User: What surface does this minibinder cover on its target, the PTS sugar transporter subunit IIA from a Verrucomicrobiota bacterium?

Target: MMRFRAALESAQIVLDLEAVTLTEAIRKLAETLRSDSRVGAWPELAAAWQAKGNGRLVPVRTGVAFIHARTKAVSDLVMAFGRLHTPVPDHEGLIRFLILIGIPATIDADYARLIGALMRALRDQRLCAAFHDAERPEDVLAILERAETAVGS

Starting binder: NDDNVIVLTLYDADNGTDDEVYVFFDDDDGDDDDVHITLTFLYADGTVLTFDDRTGILTESRLQ

Structure prediction before any mutation:
Amino acid sequence: MMRFRAALESAQIVLDLEAVTLTEAIRKLAETLRSDSRVGAWPELAAAWQAKGNGRLVPVRTGVAFIHARTKAVSDLVMAFGRLHTPVPDHEGLIRFLILIGIPATIDADYARLIGALMRALRDQRLCAAFHDAERPEDVLAILERAETAVGS
Amino acid sequence: NDDNVIVLTLYDADNGTDDEVYVFFDDDDGDDDDVHITLTFLYADGTVLTFDDRTGILTESRLQ
Repeated sequence: MMRFRAALESAQIVLDLEAVTLTEAIRKLAETLRSDSRVGAWPELAAAWQAKGNGRLVPVRTGVAFIHARTKAVSDLVMAFGRLHTPVPDHEGLIRFLILIGIPATIDADYARLIGALMRALRDQRLCAAFHDAERPEDVLAILERAETAVGS
Repeated sequence: NDDNVIVLTLYDADNGTDDEVYVFFDDDDGDDDDVHITLTFLYADGTVLTFDDRTGILTESRLQ
């Protein structure tokens, strides 16, 4: 099952995200979900991703900001993927990729499997390099699908 | 350098707390194609959820 396609569509993938701060990048990327039918309370969701200390410095791979939140503001898992046109500073590091995930208050096995597949993709140097080279949103989806099918079924 | 464990913060927006997610990578056979993943979700209230990608089972328990 292609769980990333259920959570992430081309409209939530921005390969030329322009921002000068991580706060601005989060705000702009979050806009891709403002009118999504899974989002019942967009201002609460956006605020959750901006909360201080919320996962911003995840050391999965240099240059990746991975921010996820559990909230009643969504009725199902939502995801957005951004590649910054110019890397932005966060603390003493530079961020090239921004990933936002919102999940309902109750987590399930499907969410856990998706997180596992995403971490595998970000850890795999070849798959991570493919994110750098992606030209279209469909390329990102294909990379994530490869990572998802590599996780045991 | 601990390449086999990643620690993530999962923000609980409804309660204003941080839960932790531990991602374990296990390559028992030394084959990168066979790396399996387990996840441990540790909630602020002591609830623990464990996921094993081989079985697809999410199990709940509690810290003592």

Expert: The binder's first strand pairs with the target strand bearing His68 and Arg70. Its other strands cover the target's Ile107 loop and the helix running from Ala109 to Arg123. All structures and binding effects here are model predictions, with no experiment behind them.

User: I'll name binder residues first, then the target residues they touch. Val7 grazes Val58, and Asp53 forms a salt bridge with Arg120 and contacts Val151. What do Val7→Pro and Asp53→Met do?

Expert: The modelled interaction gets stronger, making this mutant the current lead. Pro7 rests on the target's Pro59, and Met53 lies against its Arg113 and Gly116. Nonpolar packing may outweigh the lost salt bridge, though neither substitution can be credited alone.

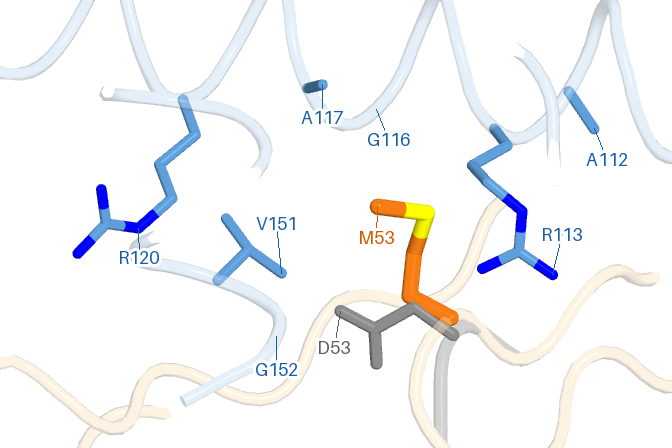
Asp53→Met near the target's Arg113, Gly116 and Arg120, with the old side chain gray, the new one orange and target residues blue. Only one of the repeated predictions is pictured each time, with dashes for its possible hydrogen bonds; the description keeps to bonds found in a majority of the models.

User: Leu8 sits against Val58, Phe66, His68 and Met119, and Phe51 against Ala109, Ala112 and Arg113. How about Leu8→Phe with Phe51→Thr?

Expert: The predicted effect is strongly negative, and no reliable pose emerges. Phenylalanine may crowd position 8, while threonine would cover less of the target helix. The lead stands.

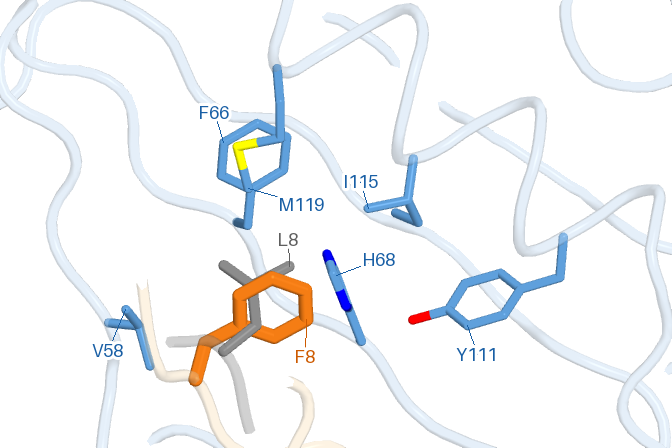
Leu8→Phe beside the target's Phe66, His68 and Met119.

User: Leu10 touches His68, Ala69, Arg70 and Ile107, while Asp33 only brushes Arg120. What about Leu10→Lys and Asp33→Ser?

Expert: They are predicted to diminish binding sharply, so neither is kept. The model cannot place the binder with confidence. Lysine is the likelier culprit, bringing positive charge into a packed site beside the target's Arg70.

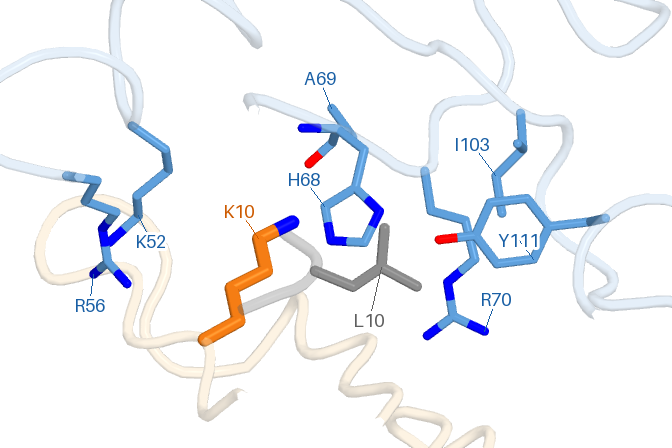
Leu10→Lys, overlaid on the lead's pose, near the target's His68, Ala69 and Arg70.

User: Take those same four positions, with the same contacts, and make Leu8→Glu, Leu10→Lys, Asp33→Val and Phe51→Leu.

Expert: That mutant is far inferior by the score, has no dependable pose and is dropped. Burying two charges in place of leucines would probably be costly, although four simultaneous substitutions obscure the cause.

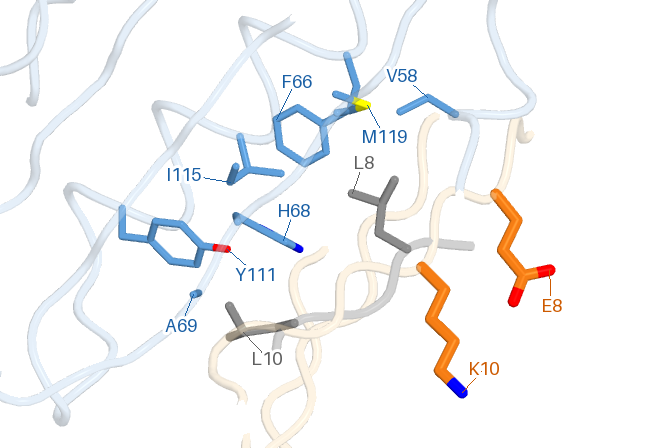
Leu8→Glu and Leu10→Lys, overlaid on the lead's pose, by the target's Phe66, His68 and Met119.

User: Leu10 and Asp12 both touch Arg70, Asp12 through a salt bridge. What follows from Leu10→Phe and Asp12→Glu?

Expert: The modelled interaction gets much weaker and the placement is uncertain, so the lead stays. Both substitutions keep the chemistry but add size, suggesting that fit matters here.

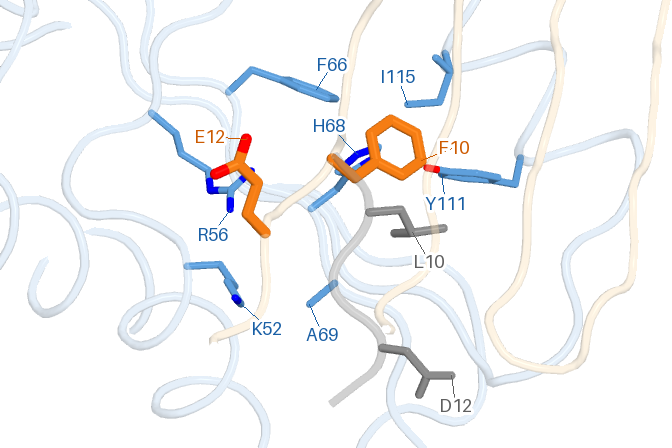
Leu10→Phe and Asp12→Glu, overlaid on the lead's pose, near the target's His68, Ala69 and Tyr111.

User: Asp2 has no lasting contact and Asn4 skims Arg123. Ile6 meets Pro59, Val60 and Met119, and Phe25 meets Met119, Arg120 and Arg123. What of Asp2→Asn, Asn4→Gln, Ile6→Trp and Phe25→Met?

Expert: The predicted effect is negative, and none is retained. Asn2 just reaches the target's Arg123, Gln4 holds nothing, Trp6 keeps only Pro59, and Met25 loses Arg120. Thinner packing around the target's Met119 may be responsible.

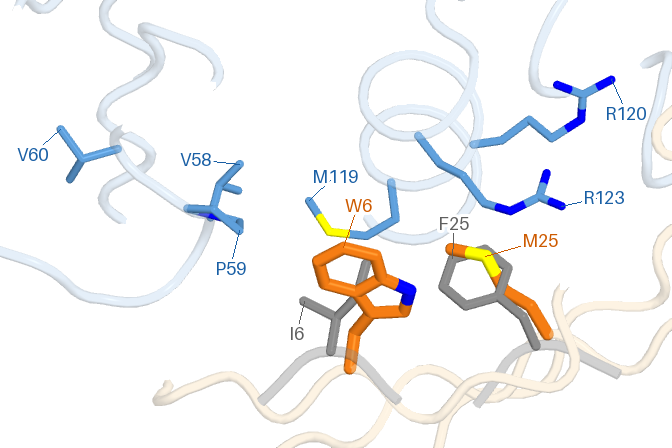
Ile6→Trp and Phe25→Met by the target's Pro59, Met119 and Arg123.

User: Thr9 touches Arg56 and makes a backbone hydrogen bond to His68, while Met53 lies on Arg113 and Gly116. How do Thr9→Leu and Met53→Asp fare?

Expert: By the score, this mutant is inferior, so the lead holds. Leu9 keeps the backbone bond but leaves the target's Arg56, and Asp53 regains its salt bridge to Arg120. The result fits a preference for methionine at 53, but losing threonine, a good strand former, could also explain it.

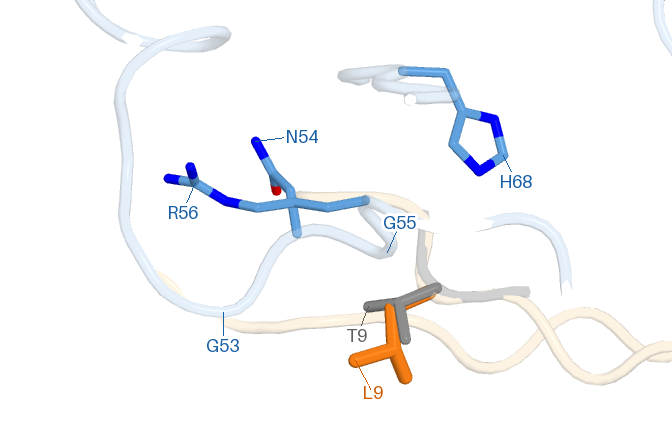
Thr9→Leu near the target's Gly55, Arg56 and His68.

User: Ala13 pairs its backbone with Arg70, and Phe25 covers Met119, Arg120 and Arg123. Leu39 contacts Ile115 and Gly116, and Tyr43 contacts Arg70 and Ile107. What about Ala13→Met, Phe25→Gln, Leu39→Ile and Tyr43→Asn?

Expert: The modelled interaction becomes far weaker, and the set is discarded. In an altered pose, Met13 loses the backbone pairing, Gln25 has no stable partner, and Ile39 moves to the target's Met119. Asn43 hydrogen-bonds to Arg70 and the Ile107 backbone, which apparently cannot make up for those losses.

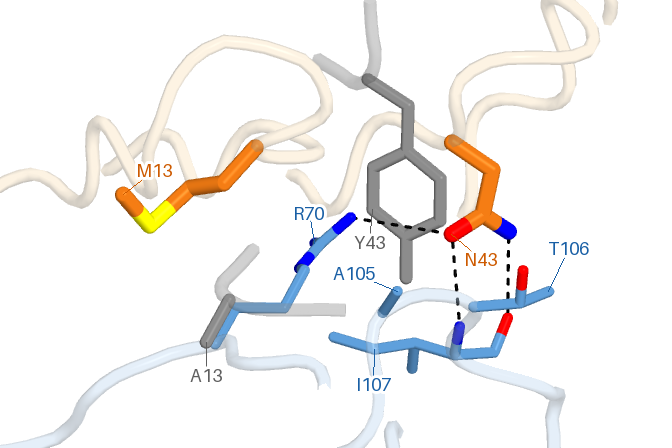
Tyr43→Asn and Ala13→Met near the target's Arg70, Thr106 and Ile107, with the old binder overlaid on the new pose.

User: Asn1 has no regular partner, and Ile37 rests on Gly116 and Arg120. What happens with Asn1→Phe and Ile37→Gln?

Expert: Predicted binding is greatly diminished, leaving the lead in place. Phe1 grazes the target's Arg61, Gln37 makes no lasting contact, and the binder's Val23 and Phe25 lose Met119 and Arg120, respectively. A polar residue at 37 may loosen the nonpolar face covering the helix.

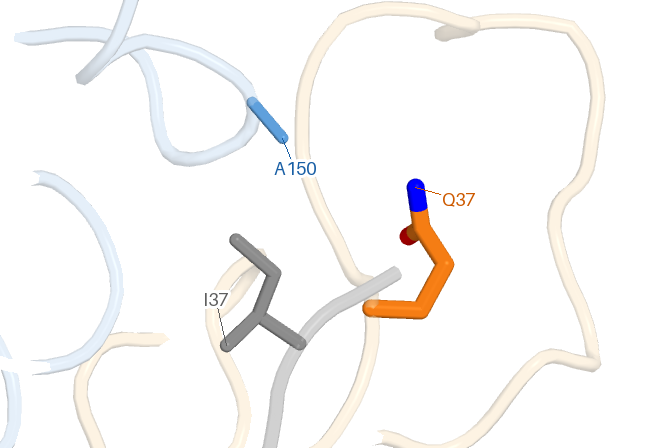
Ile37→Gln near the target's Ala150, with the old binder overlaid on the new pose.

User: Leu8 nestles by Phe66, His68 and Met119, and Thr9 touches Arg56 and bonds to His68. And Leu8→His with Thr9→Trp?

Expert: This mutant is much inferior by the score and is set aside. No trustworthy pose is found. A polar ring in a nonpolar site, next to a bulky tryptophan, could disturb the strand pairing.

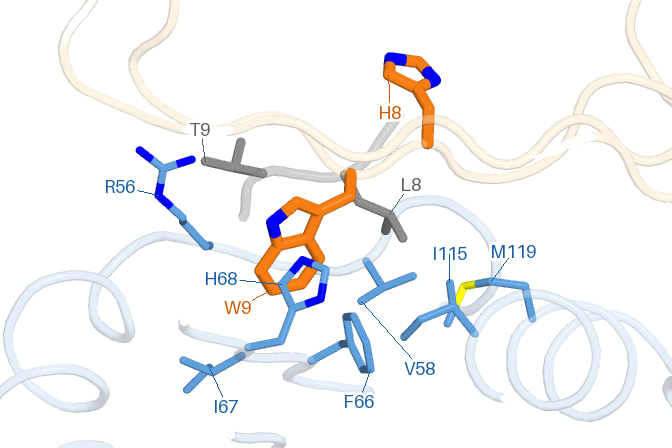
Leu8→His and Thr9→Trp, overlaid on the lead's pose, by the target's Arg56, Phe66 and His68.

User: Ile6 contacts Pro59, Val60 and Met119, and Leu10 contacts His68, Ala69, Arg70 and Ile107. What do Ile6→Val and Leu10→Tyr give?

Expert: The predicted effect is heavily negative, so the lead is unchanged. Val6 only skims the target's Val58 and Val60, and Tyr10 retains just His68. Like phenylalanine, tyrosine may be too large for position 10.

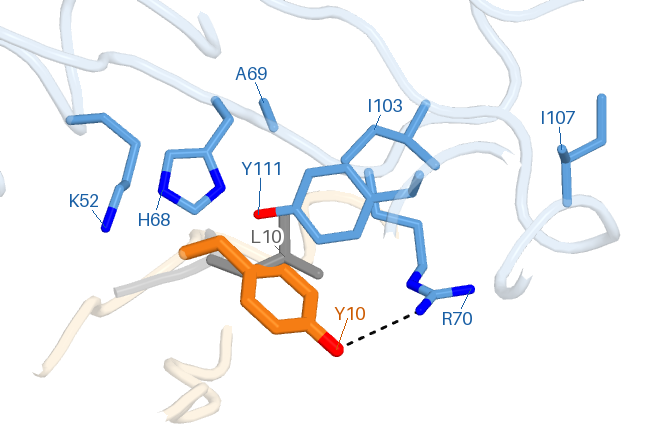
Leu10→Tyr near the target's His68, Arg70 and Ile107.

User: Ile6 has those same contacts, and Asp19 forms a salt bridge with Arg70. How about Ile6→Val with Asp19→Trp?

Expert: The pair is predicted to boost binding and becomes the current lead. Val6 touches only the target's Val60, while Trp19 settles on Ile107 and the binder's Tyr43 loses its contacts. Covering Ile107 with a large ring may repay the lost salt bridge. Valine is evidently tolerable here, pointing to Tyr10 as the previous mutant's main problem.

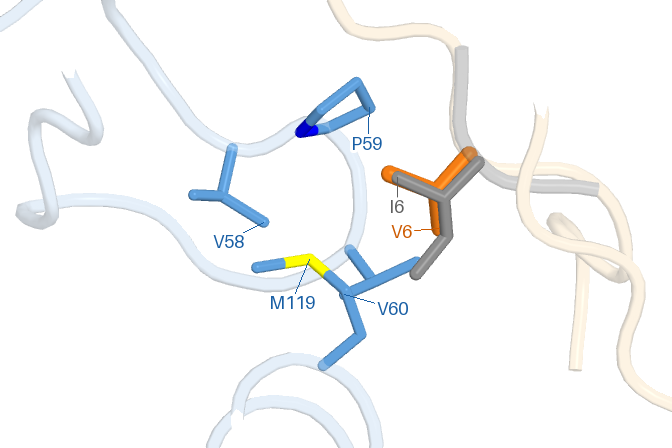
Ile6→Val beside the target's Pro59, Val60 and Met119.

User: Asp18 has no persistent contact, and Val35 brushes Arg120. What comes of Asp18→Ile and Val35→Glu?

Expert: The modelled interaction weakens greatly, and both are rejected. Ile18 grazes the target's Lys52, and Glu35 forms a salt bridge with Arg123. The binder's Leu10 loses Arg70 and Ile107, which may matter more, though the contacts don't show why it shifts.

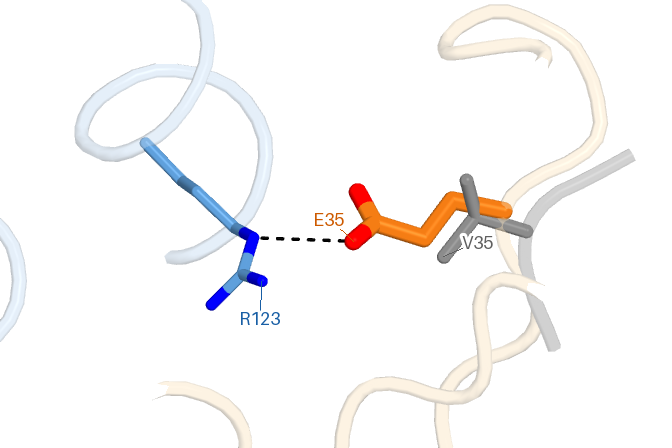
Val35→Glu beside the target's Arg123.

User: Trp19 rests on Ile107, Val35 skims Arg120, His36 has no stable partner, and Leu58 touches Asp108. What about Trp19→Asp, Val35→Asp, His36→Asp and Leu58→Met?

Expert: The mutant is inferior by the score, so the lead remains. Asp19 recovers the salt bridge to the target's Arg70, Met58 stays on Asp108, and Asp35 and Asp36 find no partners. Adding unpaired charges to an already acidic binder may contribute.

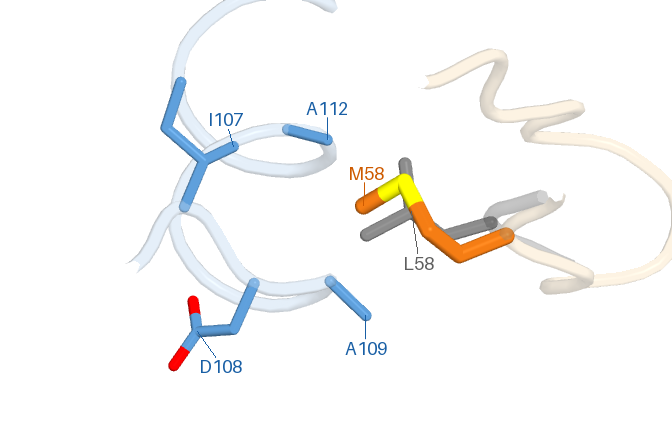
Leu58→Met near the target's Ile107, Asp108 and Ala109.

User: Asp12 forms a salt bridge with Arg70, and Phe25 lies over Met119, Arg120 and Arg123. How do Asp12→Leu and Phe25→Leu do?

Expert: They are predicted to diminish binding severely and are not kept. The pose is too uncertain to interpret. With Trp19 present, Asp12 supplies the only salt bridge to the target's Arg70, so its loss may hurt, as may shrinking Phe25.

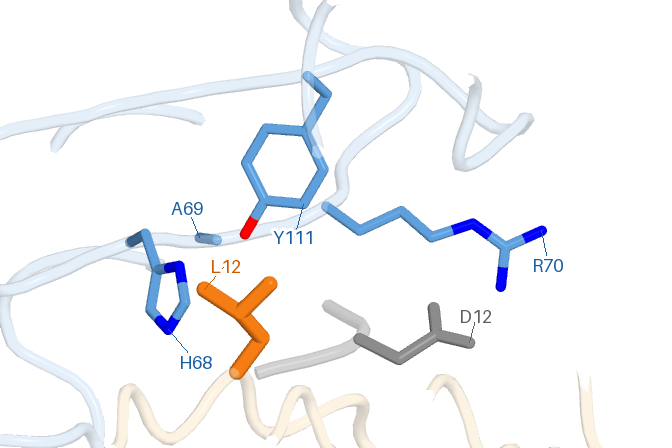
Asp12→Leu, overlaid on the lead's pose, near the target's Ala69 and Arg70.

User: Asn4 hydrogen-bonds to Arg123, Val6 touches Val60, Trp19 touches Ile107, and Tyr43 has no steady partner. What of Asn4→Trp, Val6→Ile, Trp19→Asp and Tyr43→Leu?

Expert: The predicted effect is positive, and this is now the current lead. Trp4 only brushes the target's Arg123, but Ile6 regains Pro59 and Met119, Asp19 pairs with Arg70, and Leu43 covers Ile107. The benefit may come from having both that salt bridge and nonpolar cover on Ile107.

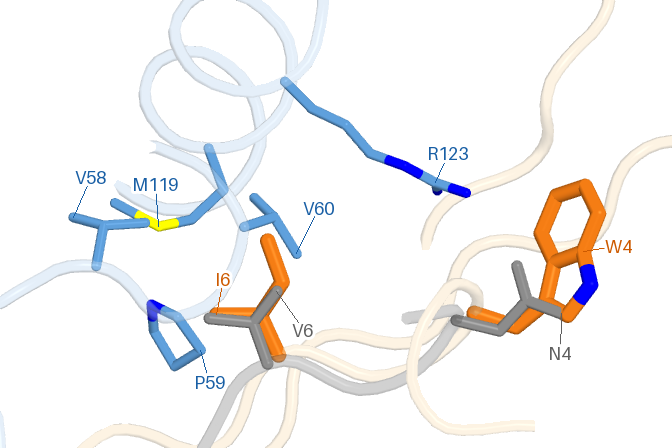
Val6→Ile and Asn4→Trp by the target's Pro59, Val60, Met119 and Arg123.

User: Leu8 contacts Phe66, His68 and Met119, and Phe41 contacts Ile107, Tyr111 and Ala112. What about Leu8→Arg and Phe41→His?

Expert: The modelled interaction gets far weaker, with no credible pose, and the lead stands. Both substitutions put polar groups against largely nonpolar surface, where shedding water is probably expensive.

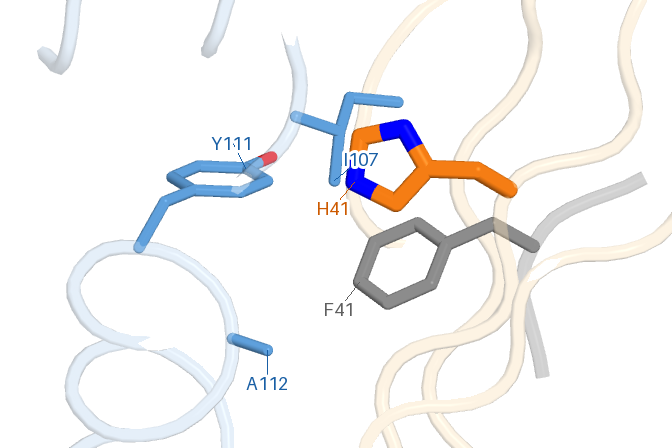
Phe41→His, overlaid on the lead's pose, by the target's Ile107, Tyr111 and Ala112.

User: Pro7 grazes Pro59, and Leu43 sits on Ile107. What do Pro7→Val and Leu43→Tyr do?

Expert: The predicted effect is negative, so both are declined. Val7 makes no lasting contact, while Tyr43 touches the target's Arg70 and Ile107. The binder's Asp3 and Leu58 lose Arg123 and Ala109, respectively. Proline, leucine or both may seat the binder better.

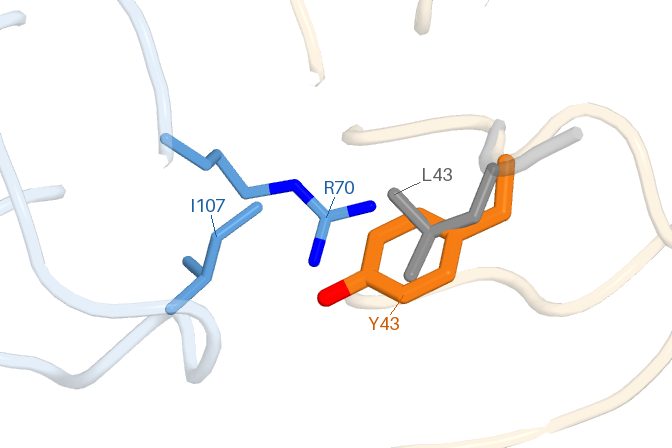
Leu43→Tyr beside the target's Arg70 and Ile107.

User: Which design is best overall, and what does this target want?

Expert: The current lead, carrying Asn4→Trp, Val7→Pro, Tyr43→Leu and Asp53→Met, is far superior to the start by the score, and its interface is predicted with confidence.

Final binder: NDDWVIPLTLYDADNGTDDEVYVFFDDDDGDDDDVHITLTFLLADGTVLTFDMRTGILTESRLQ

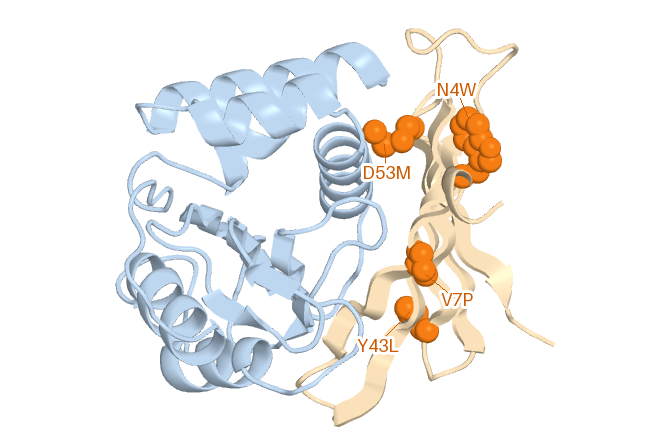
The final complex, target pale blue and binder pale orange, with side chains that differ from the start as orange spheres.

The predictions favor a binder strand whose backbone pairs with the target's His68 and Arg70 through positions 9, 11 and 13. They favor leucines at binder positions 8 and 10, where every charged or aromatic replacement belongs to a much poorer mutant. Binder Asp12 and Asp19 complement the target's Arg70, although position 19 also accepts tryptophan.

Elsewhere, the predictions favor nonpolar binder side chains: Ile6 and Pro7 by the target's Pro59, Phe41 and Leu43 on its Ile107, and Phe25, Ile37, Leu39, Phe51 and Met53 along its helix. Because substitutions always come in groups, each preference is an inference. The predictions argue against polar groups in this packed face, extra bulk at 8 and 10, and giving up packing for a salt bridge to the target's Arg120 or Arg123.